Side-chain edits in a minibinder against a cyanobacterial DUF4258 protein

The target is a DUF4258 domain-containing protein from Cyanobacteriota.

Target sequence: MKLSKILHSLVEKDAKIVAIPEFIIAGTYHDENHAQRRMQQRAINVNMIRVALAYGKYQFHSHARTWTLLDKCLKNTIYDSLIDDLRGLRIIAPIDKEEKCLFITTVYWDFKLAN

Starting binder: SERERRFLERYARFRARILARYPDVTVRHSIDEDNERMSITLPDGRVVFLQFGPRVSDDALVRVAIRLIQ

Backbone model:
Amino acid sequence: MKLSKILHSLVEKDAKIVAIPEFIIAGTYHDENHAQRRMQQRAINVNMIRVALAYGKYQFHSHARTWTLLDKCLKNTIYDSLIDDLRGLRIIAPIDKEEKCLFITTVYWDFKLAN
Amino acid sequence: SERERRFLERYARFRARILARYPDVTVRHSIDEDNERMSITLPDGRVVFLQFGPRVSDDALVRVAIRLIQ
């Protein structure tokens, strides 16, 4: 069973996903292979990011905004069956006054928050 | 597919705008089932890498790319 297909079908019908801010994930890397290995090692796709922005616990820190997908964020939602696949996803976006869209610099799994 | 066609048209516009300002970079793309990505390889070998949500404007992509090149 493919997580990506299940997630795609759920996000397509979820009105809260439509309401999230537009976003760009971007960074600078040593070379093309470095960039690709980082993305593959994290196994994170755009639809997981959309769920985290819509349902994740939002926190405002001194220089950044963060969203964290906790179990309680997903319970009793259409993503309830996907908690084991989505828990612990963490998004970091610096405070940025230049762009209207969300500028995401870091996306990763935080294993300390997976419970 | 329609998704792939729309992405390639968007990529062509992005590439043209980047090369107009930085003619010595290499602009590439990749697309898979879940993701649409663009990259820019600088003359020094560094890579600017972008992934984005479906509603992001061309102007925002270009501005962020230029900001990371500089």

Every structure and binding effect described here is a computed prediction, not a measurement.

The first candidate carries A60S, in the binder's second helix, where alanine only grazes the target's I24, E99 and C101. Next to the parent, meaning the best design so far and here the starting binder, it is predicted to bind about equally well. Serine makes the same faint contacts, which suggests a position at the margin of the interface. The edit is not kept.

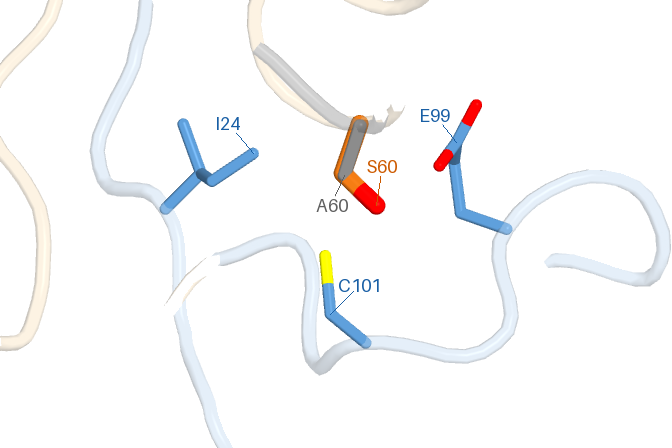
A60S beside the target's I24, E99 and C101, with the old side chain gray, the new one orange and target residues blue. Each close-up shows one of several predicted models, with close polar atoms joined by dashes; only those that persist from model to model count as bonds in the text.

F49L+F52Y alters the binder's third strand. F49 pairs its backbone with the target's G27 and rests against Y29, A35 and M39, while F52 lies on the target's I24. Should both edits be adopted, the target is expected to be held more tightly. Leucine retains all but the A35 contact, which the binder's V47 picks up, and tyrosine stays on I24. The binder's R37 also reaches the target's M39. A smaller residue at 49 may let its neighbors settle closer, but neither edit can be credited alone. This candidate becomes the parent.

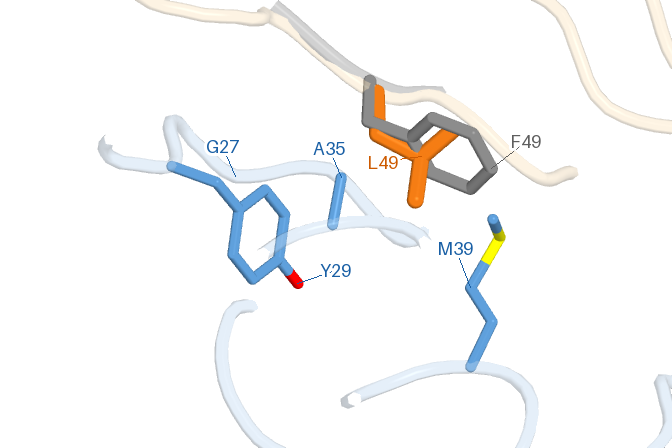
F49L with the target's G27, Y29, A35 and M39.

In the same strand, L50T+Y52A replaces residues that meet the target's A26 and I24, respectively. Introducing the pair lowers predicted affinity. Both smaller residues still reach their partners, but the binder's L61 loses the target's I24, and its P54 loses the target's R50. Thinner hydrophobic cover over the target's strand is a likely cause, and the parent stands.

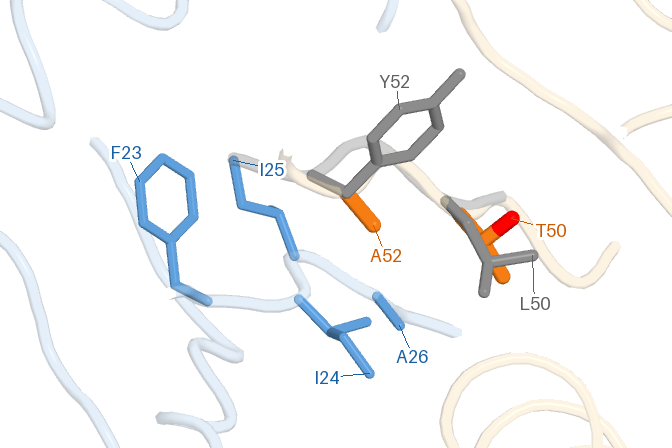
L50T+Y52A along the target's F23, I24, I25 and A26.

R55S falls in the loop after that strand, where arginine hydrogen-bonds to the backbone of the target's I20 and leans on E22. The computed effect on binding is about neutral. Serine gives up the hydrogen bond and scarcely reaches E22, so these contacts seem to add little. Arginine stays.

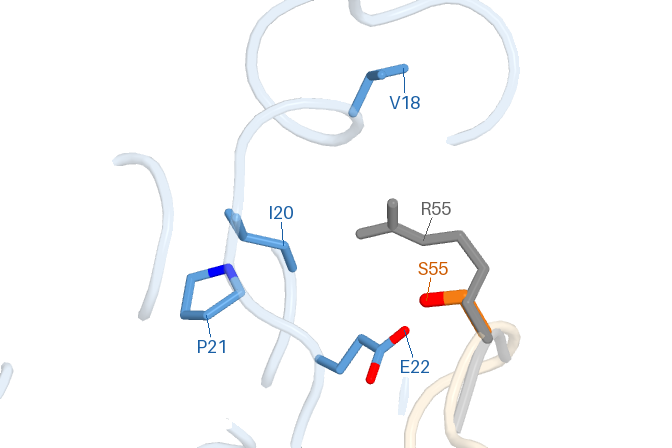
R55S near the target's V18, I20, P21 and E22.

A60S returns on the current parent, whose alanine brushes the target's I24 and E99. Modelled binding resembles that of the parent. Serine is again peripheral. Elsewhere the binder's R28 gains a salt bridge to the target's E32, while its R63 no longer nestles against the target's E99. The edit is set aside.

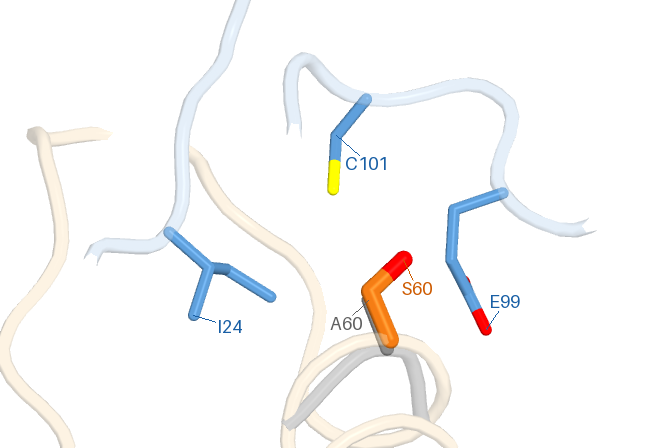
A60S with the target's I24, E99 and C101.

E33F+L61F changes a loop glutamate, which forms a salt bridge with the target's K2 and a hydrogen bond with S4, and a second-helix leucine that touches the target's I24. With these edits present, the binder's hold is predicted to loosen greatly. F33 still lies against K2 but can make neither polar bond, and F61 remains on I24. Lost charge pairing, crowding by the larger ring at 61, or both could be responsible. Neither edit is kept.

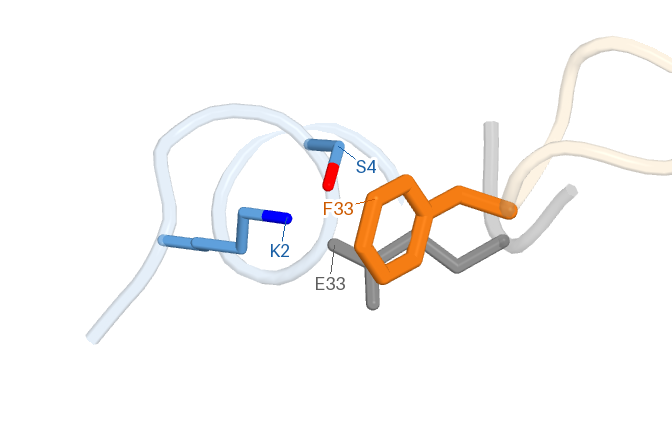
E33F beside the target's K2 and S4.

L49A+V56I shortens the strand leucine that contacts the target's Y29 and M39, and enlarges a loop valine resting on the target's I24. Next to the parent, this candidate is predicted to bind about as well. Alanine preserves those contacts and the backbone pairing, while isoleucine extends to the target's E22 and C101. Position 49 may need little bulk, or the edits may offset each other. The parent is unchanged.

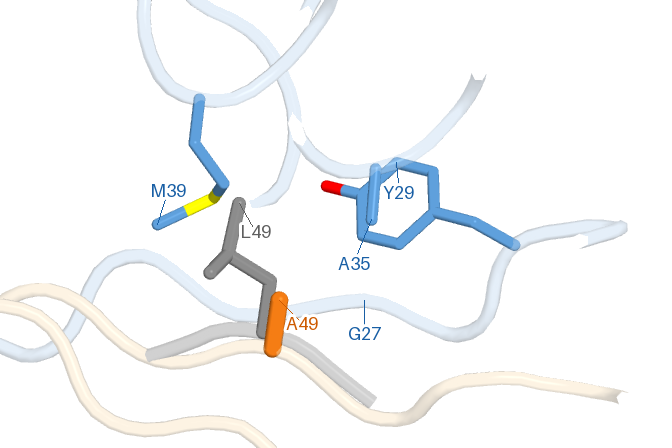
L49A among the target's G27, Y29, A35 and M39.

Q51E sits in the third strand, where glutamine lies against the target's I25 and pairs with its backbone. Should Q51E be adopted, the model has the target held more tightly. Glutamate keeps these interactions and adds a salt bridge to the target's R42. The side chain has nearly the same shape as before, so the complementary charge is the likely source of the gain. Q51E joins F49L+F52Y in the parent.

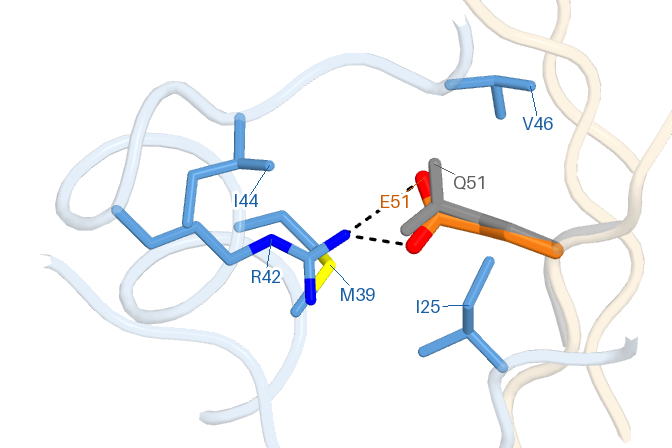
Q51E with the target's I25, M39, R42, I44 and V46.

G53K adds a side chain just past the end of the strand, where glycine makes a backbone hydrogen bond with the target's F23. Introducing it sharply lowers predicted affinity. That bond disappears, and lysine lies against the target's V46, close to the like charge of R50. The binder's P54 and R55 also lose contacts. Probably this spot needs glycine's small size and backbone freedom, with repulsion adding to the cost. Glycine stays.

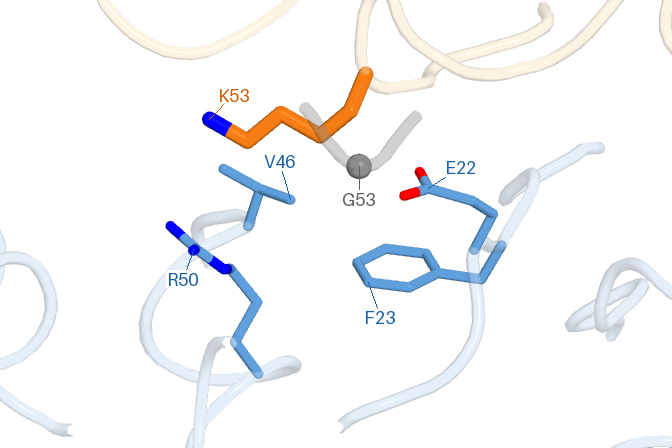
G53K near the target's E22, F23, V46 and R50.

A60D puts a charge on the helix position that skims the target's I24, E99 and C101. Its predicted effect on binding is roughly neutral. Aspartate settles against C101, but the binder's R63 loses its salt bridge to E99 and the binder's V64 loses touch with the same residue. The new acid may push E99 away at little net cost. The edit is not carried forward.

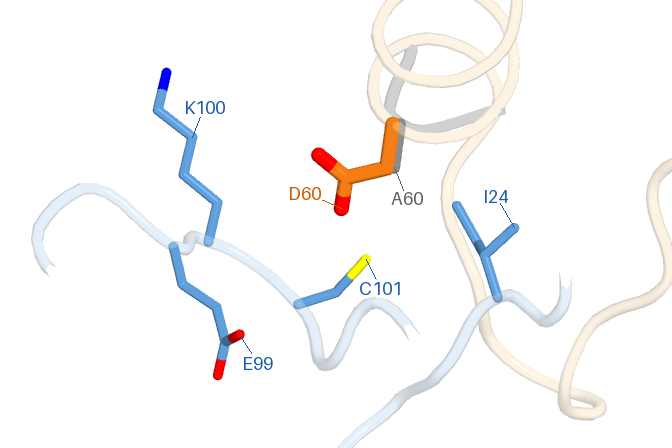
A60D beside the target's I24, E99, K100 and C101.

G53Q+R55V replaces the loop glycine paired with the target's F23, along with the arginine that touches the target's E22 and bonds to the backbone of V18 and I20. Computed binding trails the parent's by a wide margin. Glutamine contacts and hydrogen-bonds to F23, but the pairing between backbones is gone, and valine keeps only E22. Since R55S is tolerated and G53K is not, losing glycine is the likelier cause, even without an added positive charge. Both edits are dropped.

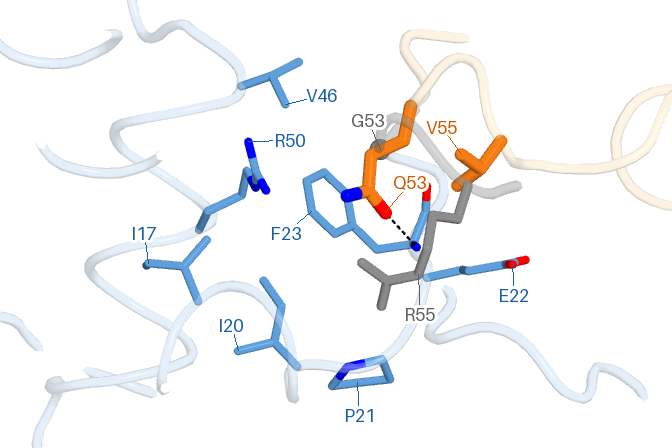
G53Q+R55V with the target's I20, E22, F23, V46 and R50.

R55M+L61I changes the same arginine, with its links to the target's V18, I20 and E22, and the helix leucine on the target's I24. With this pair present, the hold is expected to loosen markedly. Methionine touches E22 without the hydrogen bonds, and isoleucine hardly reaches I24. The tolerance of R55S points toward L61I, whose branch near the backbone may fit the helix poorly, though no candidate isolates it. The parent stands.

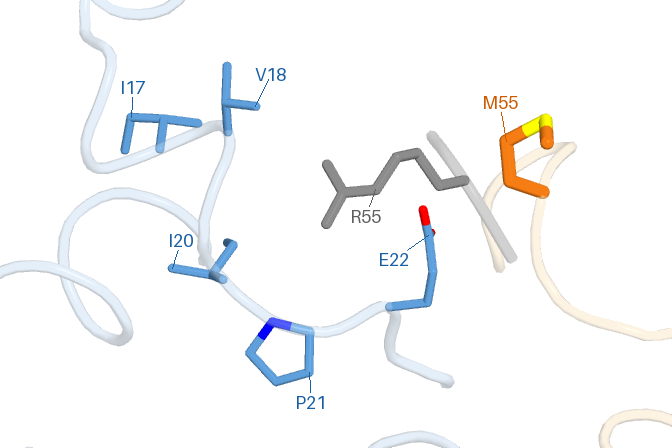
R55M near the target's I17, V18, I20, P21 and E22.

N35A trims a second-strand asparagine in faint contact with the target's I44, N45 and V46. Compared with the parent, the candidate binds about equally well in the prediction. Alanine just brushes V46, and the binder's D34 gains a backbone hydrogen bond to that residue. The amide appears dispensable, but the edit is not adopted.

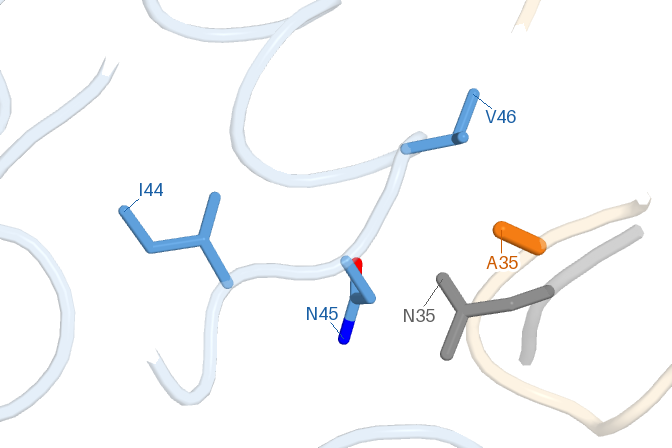
N35A beside the target's I44, N45 and V46.

E51F replaces the strand glutamate that pairs with the target's I25 and forms the salt bridge to R42. Should it be adopted, the target is predicted to be held more weakly. Phenylalanine keeps the backbone pairing and spreads over the target's I25, V46 and I49, but the salt bridge is lost. The added hydrophobic contact apparently cannot replace it, and glutamate stays.

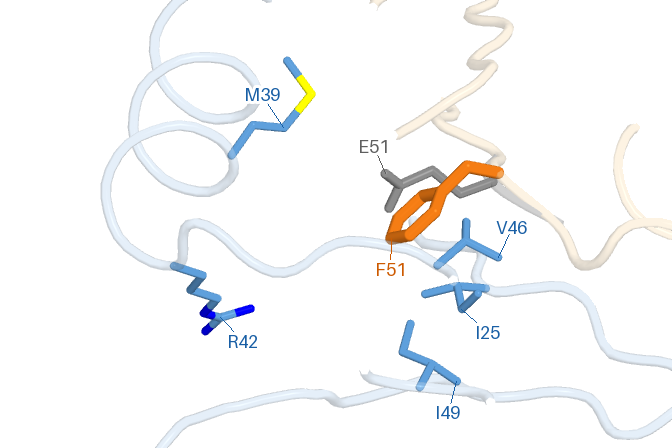
E51F with the target's I25, M39, R42, V46 and I49.

T41I+Y52V alters a second-strand threonine that grazes the target's E32 and the third-strand tyrosine lying on the target's I24. Introducing both lowers computed affinity. Isoleucine meets E32 more fully, whereas valine leaves I24 and only skims the target's V46. Together with L50T+Y52A, this suggests that position 52 needs a large side chain, although each result includes a second edit. Neither edit is retained.

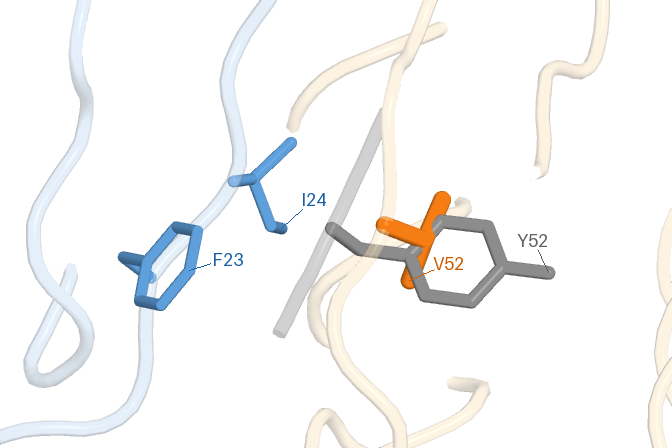
Y52V beside the target's F23 and I24.

R37Q+V47P changes a second-strand arginine that touches the target's M39 near the like-charged R42, and a third-strand valine that pairs with the backbone of the target's Y29 and contacts D31 and E32. The predicted effect on binding is strongly negative. Glutamine finds no lasting partner. Proline keeps a backbone bond to Y29 and touches Y29 and D31, but the binder's R46 loses the target's T28, and its L49 loses the target's M39. Proline, rigid and lacking an amide hydrogen, may distort the strand, though R37Q could contribute. The parent is kept.

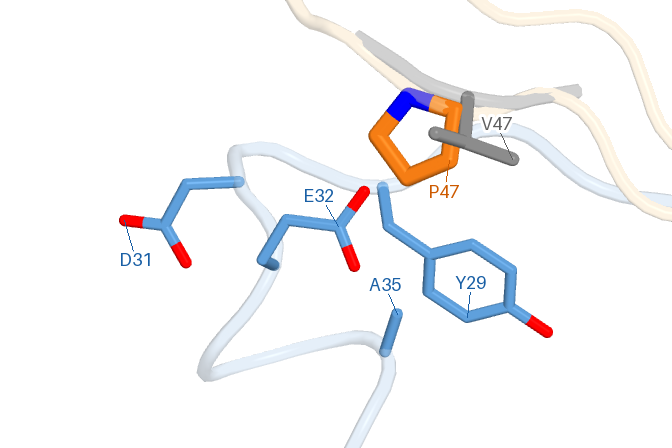
V47P among the target's Y29, D31, E32 and A35.

R55H revisits the loop arginine that bonds to the backbone of the target's V18 and I20 and rests on E22. Modelled binding resembles that of the parent. Histidine loses the hydrogen bonds and only grazes E22, much as serine does, again implying that these contacts matter little. The edit is not kept.

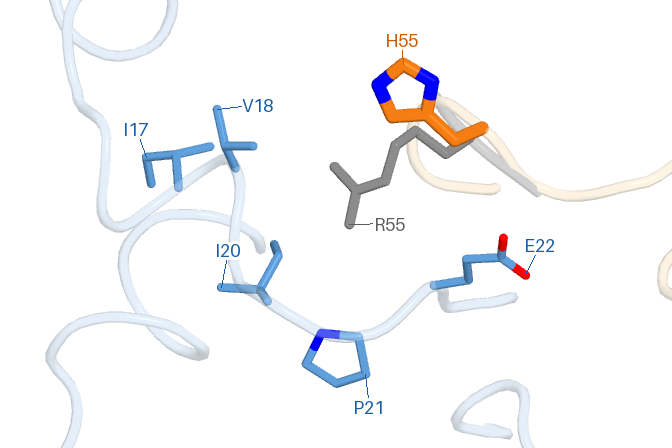
R55H near the target's I17, V18, I20, P21 and E22.

The best design overall carries F49L+Q51E+F52Y. It is predicted to bind far better than the starting binder, and its interface is modelled with confidence.

Final binder: SERERRFLERYARFRARILARYPDVTVRHSIDEDNERMSITLPDGRVVLLEYGPRVSDDALVRVAIRLIQ

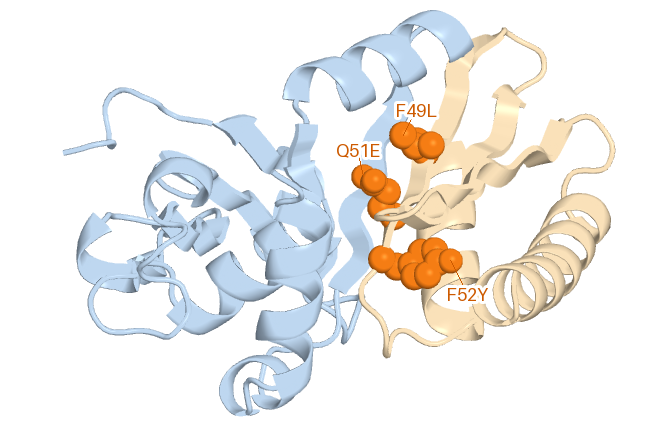
The final complex, with the target pale blue, the binder pale orange and the side chains that differ from the start as orange spheres.

For this target, the predictions favor a binder that pairs its backbone at positions 47, 49, 51 and 53 with the target's Y29, G27, I25 and F23. Along that stretch they favor a strand-compatible residue such as valine at 47, glutamate at 51 to meet the target's R42, and glycine at 53. Position 49 suits a nonpolar residue that need not be aromatic. On the evidence of paired edits, they also favor hydrophobic cover over the target's I24 and A26, supplied by leucines at 50 and 61 and an aromatic ring at 52. Binder positions 35, 55 and 60 tolerate the single edits tried.

The predictions most clearly disfavor a side chain at 53 and trading the charge at 51 for hydrophobic bulk. With less certainty about individual causes, they argue against proline in the pairing strand, smaller residues at 50 and 52, reshaping the leucine at 61, and removing the acid at 33 that faces the target's N-terminal lysines.